# Mutants of a minibinder against an Acetivibrio ESAT-6-like protein

The starting design is a 72-residue minibinder that lays two helices along a mostly helical surface of its target, an ESAT-6-like protein from Acetivibrio. Every structure and every effect on binding described here is a computed prediction, not a measurement.

Target sequence: MANVIRITPVEVRNSARRIKDKSTEARIFLDTVQKEIDSLKSIWEGKAAQAYVDQFIALRKELEGKLNKCLEDLQLSLNSVADALEQADQEIANKLRK

Starting design: SPAKKTYNKADKPVRSFLKKLAKIEKKVLKEMAGSKGYEEIAKIVMKAGEDAFKALEKLMKDAKAVLEEAKQ

Co-folded model of the target and the binder:
Amino acid sequence: MANVIRITPVEVRNSARRIKDKSTEARIFLDTVQKEIDSLKSIWEGKAAQAYVDQFIALRKELEGKLNKCLEDLQLSLNSVADALEQADQEIANKLRK
Amino acid sequence: SPAKKTYNKADKPVRSFLKKLAKIEKKVLKEMAGSKGYEEIAKIVMKAGEDAFKALEKLMKDAKAVLEEAKQ
Repeated sequence: MANVIRITPVEVRNSARRIKDKSTEARIFLDTVQKEIDSLKSIWEGKAAQAYVDQFIALRKELEGKLNKCLEDLQLSLNSVADALEQADQEIANKLRK
Repeated sequence: SPAKKTYNKADKPVRSFLKKLAKIEKKVLKEMAGSKGYEEIAKIVMKAGEDAFKALEKLMKDAKAVLEEAKQ
């Protein structure tokens, strides 16, 4: 029974890609929420309805900007870990070929 | 841990958004109470809040799971 878990560069890079996929799924869900909120315009006349819709849009824009930055930094960190693993593996291989 | 710090950086804007959205929804529902059309507007506002909460909670849960796998 293997008790040592070895993380490969490929597995780490796959994790970075999965983070991007999950962010895309969340954005698609927020598009659905946007459509629900937009439907208020059909039953709630006047500037109050538009003010509510505008506030949601502003909040969403702020969130997406901050989330995109944070998730991008996470992807870079994960890919940096993968680079380090590859360098360590190459160093060992080089020593063995002497 | 750098991964935990990065997760916490993403968690803050998610929590801030959900908190601000809940405040706006609560204010709308309070000011619309008793108004003509309140029930239809309230259903839409509450569903939008619930769906936004579910979507972002799922994102943070999934991101945390991916990070736990990467640490192993």

On binder helix 1, F17 lies against target L59 and L63, while L21, I24, V28 and M32 follow an aromatic stretch formed by target F56, Y52 and W44. Helix 2 runs back the other way, from binder I41 beside target W44 to binder V66 beside target S15, R18 and I19. Binder K20, K47, D62 and E69 form salt bridges with target E62, E36, K22 and R18, respectively.

All mutations are in the binder. Each mutant is made from, and compared with, the reference, meaning the best design so far.

1. A63V sends computed binding sharply up. The alanine on helix 2 only grazes target I19, whereas valine packs against it, and binder F17 also picks up target R60. The two extra methyl groups probably fill spare room beside a hydrophobic side chain. This mutant becomes the reference.

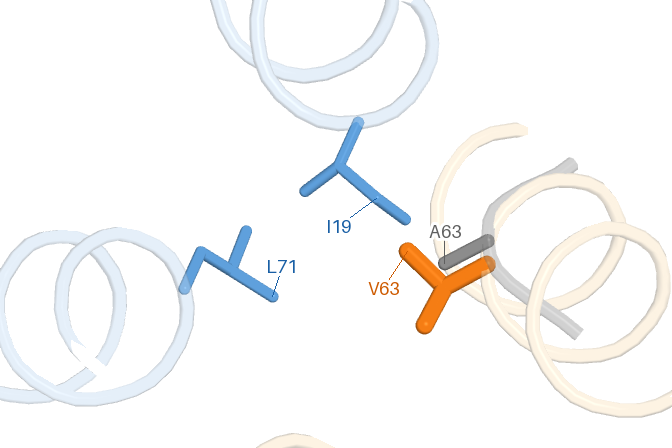
Binder A63V beside target I19 and L71, with the old side chain in gray, the new one in orange and target residues in blue. The close-ups each come from a single predicted structure, whose polar contacts are dashed; only those that persist from model to model count as bonds in the text.

2. E69D leaves computed binding about where it is. Near the end of helix 2, aspartate forms the same salt bridge to target R18 as glutamate, despite being one methylene shorter. The reference keeps E69.

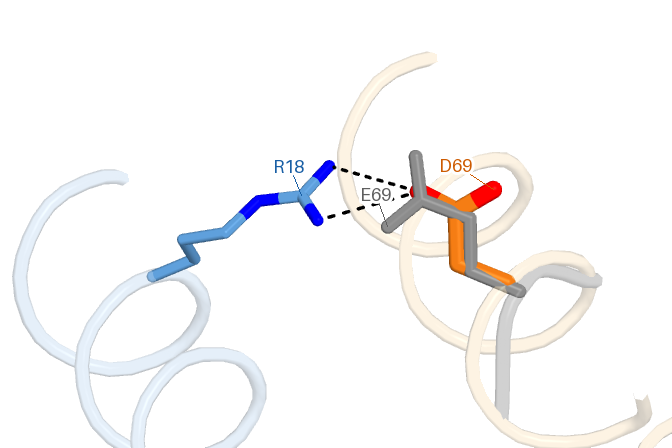
Binder E69D with target R18.

3. With V66I, computed binding goes up. Isoleucine retains the valine's contacts with target S15, R18 and I19 and also reaches target K22. One turn from binder V63, the added carbon plausibly extends the same nonpolar patch, since lysine and arginine offer hydrocarbon stems as well as charged tips. I66 joins V63 in the reference.

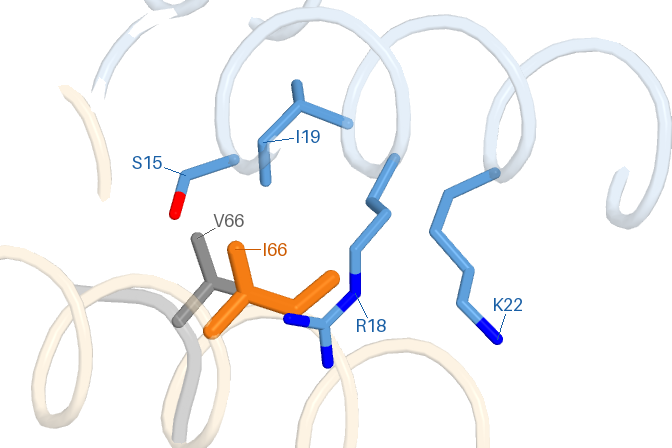
Binder V66I with target S15, R18, I19 and K22.

4. K47D makes no appreciable difference to computed binding. The lysine on helix 2 rests against target E36 and forms a salt bridge with it, while aspartate hardly reaches that residue. Even reversing the charge is tolerated, which suggests the pair contributes little. The mutation is not kept.

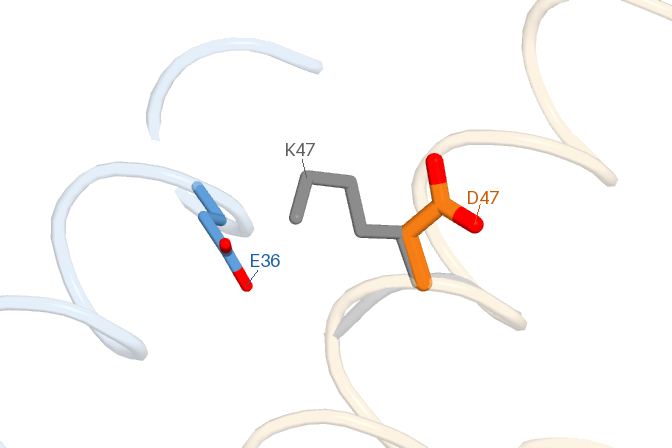
Binder K47D with target E36.

5. After M32E, computed binding holds steady. At the end of helix 1, glutamate lies against target W44 as methionine does, although binder I41 loses touch with target I43. The glutamate's methylenes may be enough to cover this part of the ring. The reference retains M32.

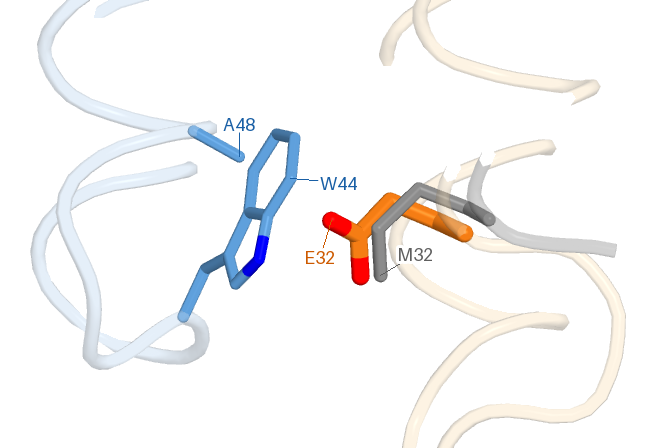
Binder M32E with target W44 and A48.

6. L21V gives much the same computed binding. The smaller side chain on helix 1 still meets target F56. Elsewhere, binder F17 gains target L30 and binder V14 loses target L67. Leucine's full length appears unnecessary, but shortening it brings no advantage, and the reference stands.

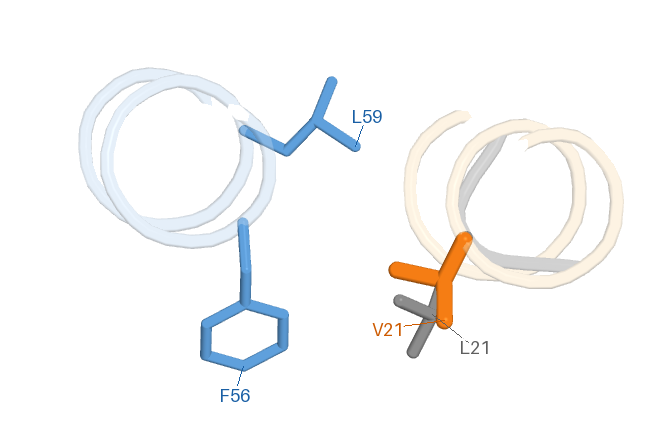
Binder L21V with target F56 and L59.

7. For M60V, computed binding is essentially unchanged. Neither residue at this helix 2 position makes a lasting contact with the target. The contacts of binder T6 with target L74 and binder V14 with target L67 drop out at no evident cost. M60 stays.

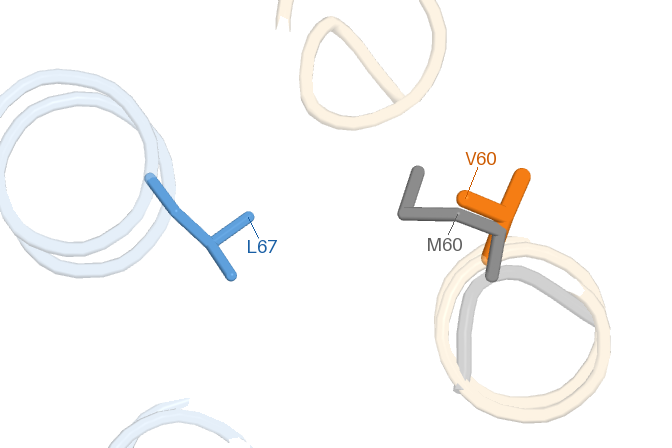
Binder M60V with target L67.

8. L59K drives computed binding far down. The leucine on helix 2 sits against target K22 and A26. The mutant cannot be placed reliably on the target, so its contacts are unknown. A likely explanation is that lysine brings a charge into a packed nonpolar site, next to the already positive target K22. The mutation is dropped.

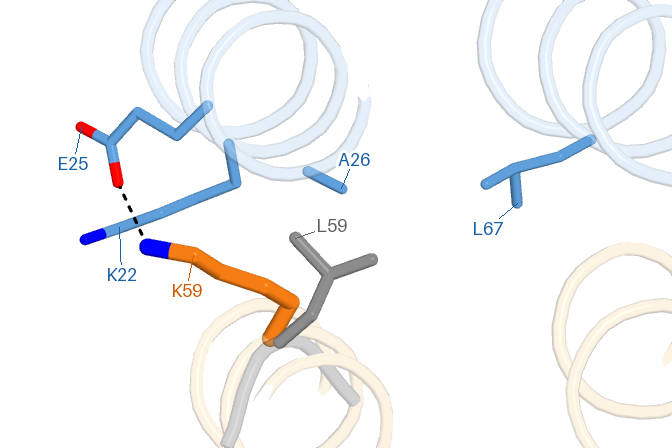
Binder L59K with target K22, E25, A26 and L67.

9. K20N has little effect on computed binding. Asparagine preserves this helix 1 position's contact with target L59 but gives up the salt bridge to target E62. As at binder position 47, the ion pair seems dispensable, perhaps because water competes well for surface charges. The reference keeps K20.

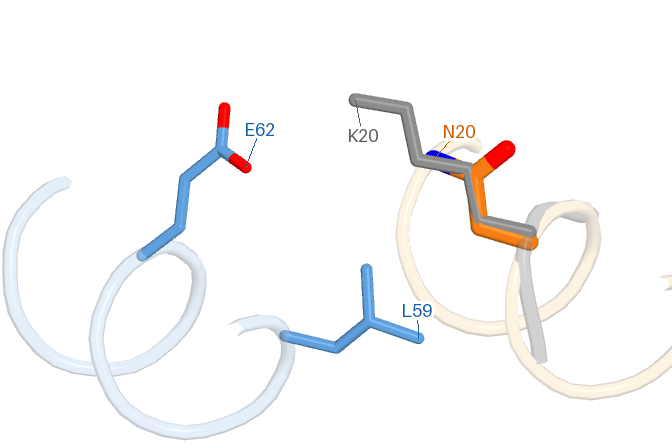
Binder K20N with target L59 and E62.

10. P13A moves computed binding up. Both residues lie against target K66, and the differences appear elsewhere: binder T6 gains target C70, binder V63 gains target L71, and binder V14 loses target L67. Proline within a helix lacks a backbone hydrogen bond donor and tends to bend the chain, so alanine may let helix 1 settle more regularly. A13 is carried forward with V63 and I66.

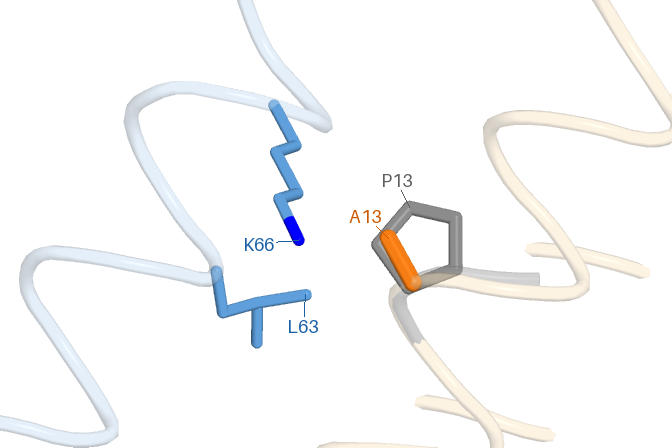
Binder P13A with target L63 and K66.

11. With F17Y, computed binding goes down. In the middle of helix 1, phenylalanine contacts target F56, L59 and L63, whereas tyrosine holds only the two leucines. Binder V14 and L59 both gain target L67, without making up the loss. The added hydroxyl is probably hard to accommodate among these hydrophobic side chains. F17 remains.

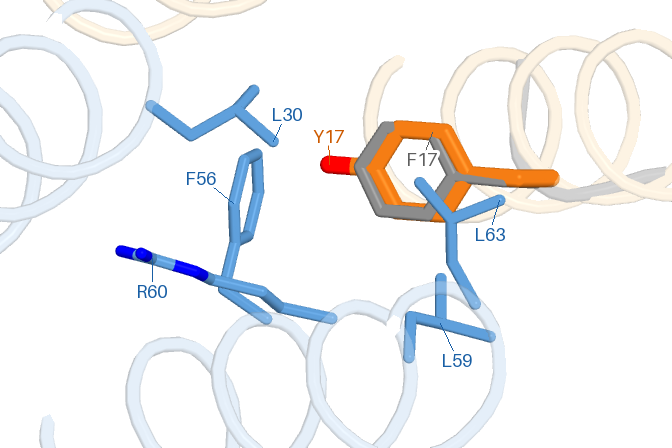
Binder F17Y with target L30, F56, L59, R60 and L63.

12. L21D leaves computed binding roughly level. Leucine's packing against target F56 gives way to glancing contacts with target F56 and L59, while binder I24 gains target L59. Together with the valine mutant, this suggests that binder position 21 is permissive, although it is just one turn from F17. The reference is unchanged.

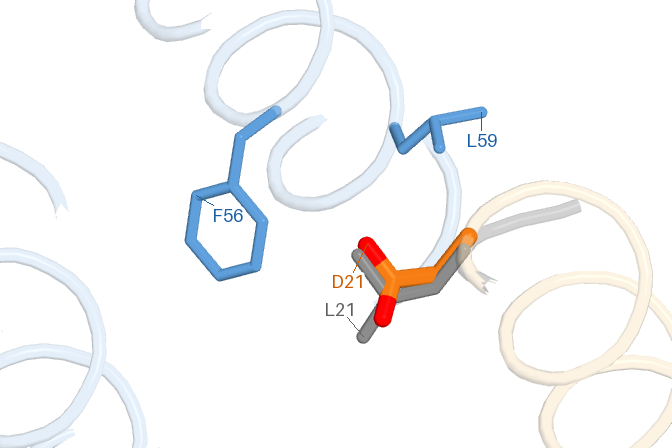
Binder L21D with target F56 and L59.

13. F17E takes computed binding steeply down. Glutamate keeps target L63, loses target F56 and L59, and lies against the like charge of target E62. New contacts from binder K9 to target C70, and from binder L59 to target A26 and L67, do not rescue it. Both replacements of F17 point to a need for a nonpolar side chain, and charge repulsion probably adds to the penalty here. The mutation is discarded.

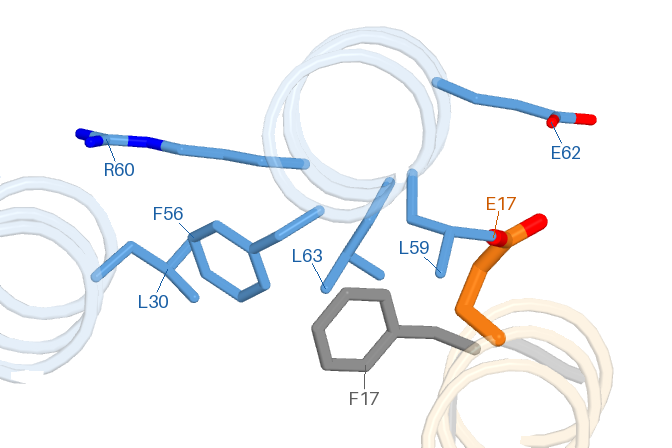
Binder F17E with target L30, F56, L59, R60, E62 and L63.

14. I24G scarcely shifts computed binding. Removing this helix 1 side chain takes away most of its contact with target Y52 and Q55. On helix 2, binder I44, A52 and L59 gain target I43, V33 and A26, respectively. These may compensate, but the contacts do not clearly explain why so large a truncation is tolerated. The reference keeps I24.

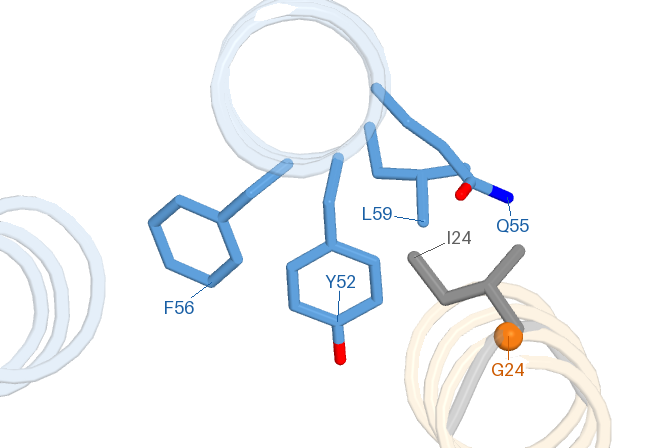
Binder I24G with target Y52, Q55, F56 and L59.

15. E40D is about neutral for computed binding. Either acid, early in helix 2, only brushes target I43, so there is little to lose. Binder F17, A52 and L59 gain target R60, V33 and A26, respectively, with no clear benefit. E40 is retained.

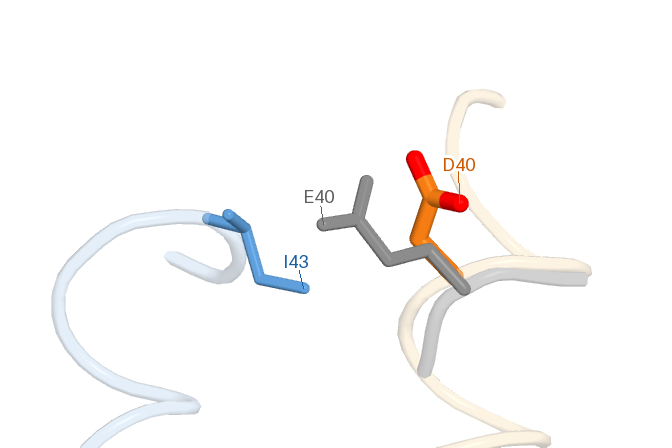
Binder E40D with target I43.

16. After I41V, computed binding stays much as it is. Both side chains reach from helix 2 to target L40, I43 and W44. Valine preserves the branched, nonpolar shape, and the extra carbon of isoleucine appears to matter little here. The reference stands.

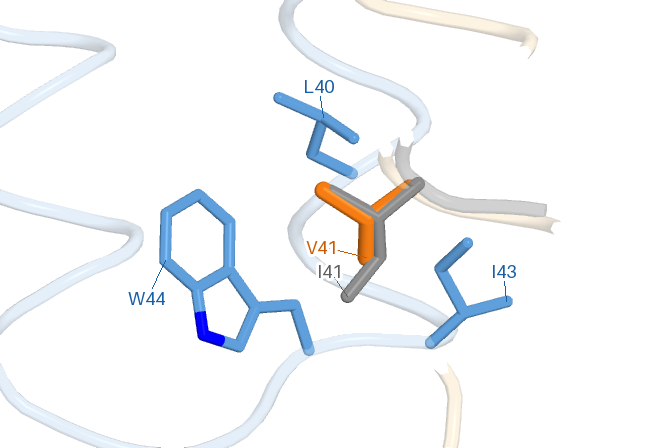
Binder I41V with target L40, I43 and W44.

17. E25Q produces no real change in computed binding. The glutamate on helix 1 skims target Y52, and glutamine has no consistent partner, as expected of a peripheral position. Binder I24, A52 and L59 gain target L59, V33 and A26, respectively, to little effect. The mutation is not carried forward.

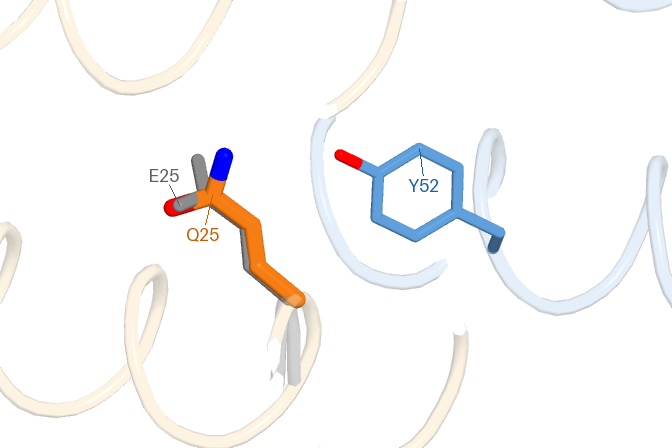
Binder E25Q with target Y52.

18. With V45A, computed binding is close to that of the reference. Valine on helix 2 spans target L40 and Y52, while alanine keeps only a faint contact with the tyrosine. The contacts do not explain why the lost packing costs so little. V45 stays.

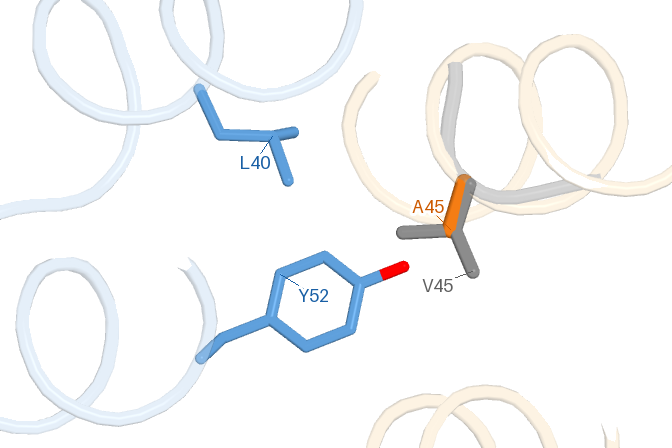
Binder V45A with target L40 and Y52.

19. E69A leaves computed binding about the same. Alanine gives up the salt bridge to target R18 and just grazes I7 in a target loop. Since aspartate keeps the bridge and alanine removes it with similar outcomes, this pair seems to add little. The reference keeps E69.

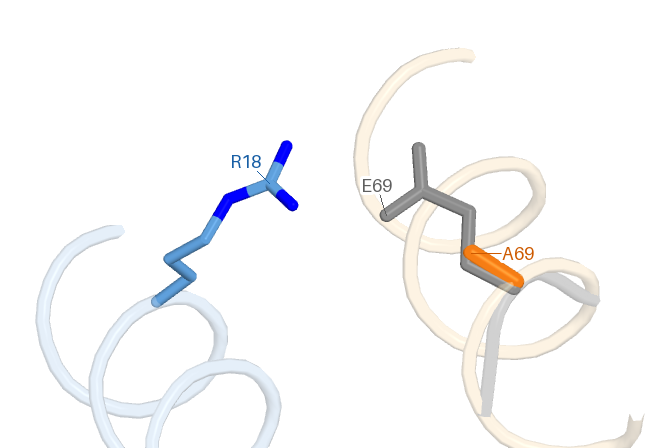
Binder E69A with target R18.

The best design overall is mutant 10, which carries P13A, A63V and V66I. Its computed binding is far above that of the starting design, and its interface is predicted with confidence.

Final design: SPAKKTYNKADKAVRSFLKKLAKIEKKVLKEMAGSKGYEEIAKIVMKAGEDAFKALEKLMKDVKAILEEAKQ

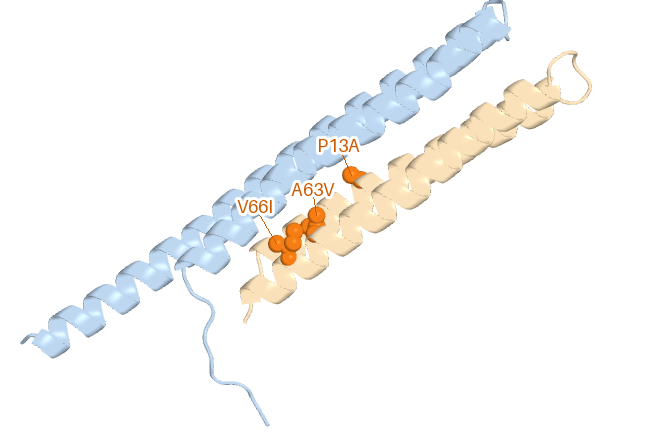
The whole final complex, with the target in pale blue, the binder in pale orange and the side chains that differ from the start as orange spheres.

Against this target, the predictions favor nonpolar packing in two regions. One surrounds target I19 and K22, where the binder does better with valine than alanine at 63, isoleucine than valine at 66, and leucine than lysine at 59. The other is the patch of target F56, L59 and L63, which prefers phenylalanine at binder position 17 to either polar replacement. One turn away, at position 13, helix-friendly alanine is favored over proline.

The predictions argue against a positive charge at binder position 59 and against a hydroxyl or an acid at 17. They are largely indifferent to the salt bridges from binder positions 20, 47 and 69, and to the smaller or more polar residues tried at 21, 24, 32, 41 and 45. Each of these is changed alone, so their contacts may still matter collectively.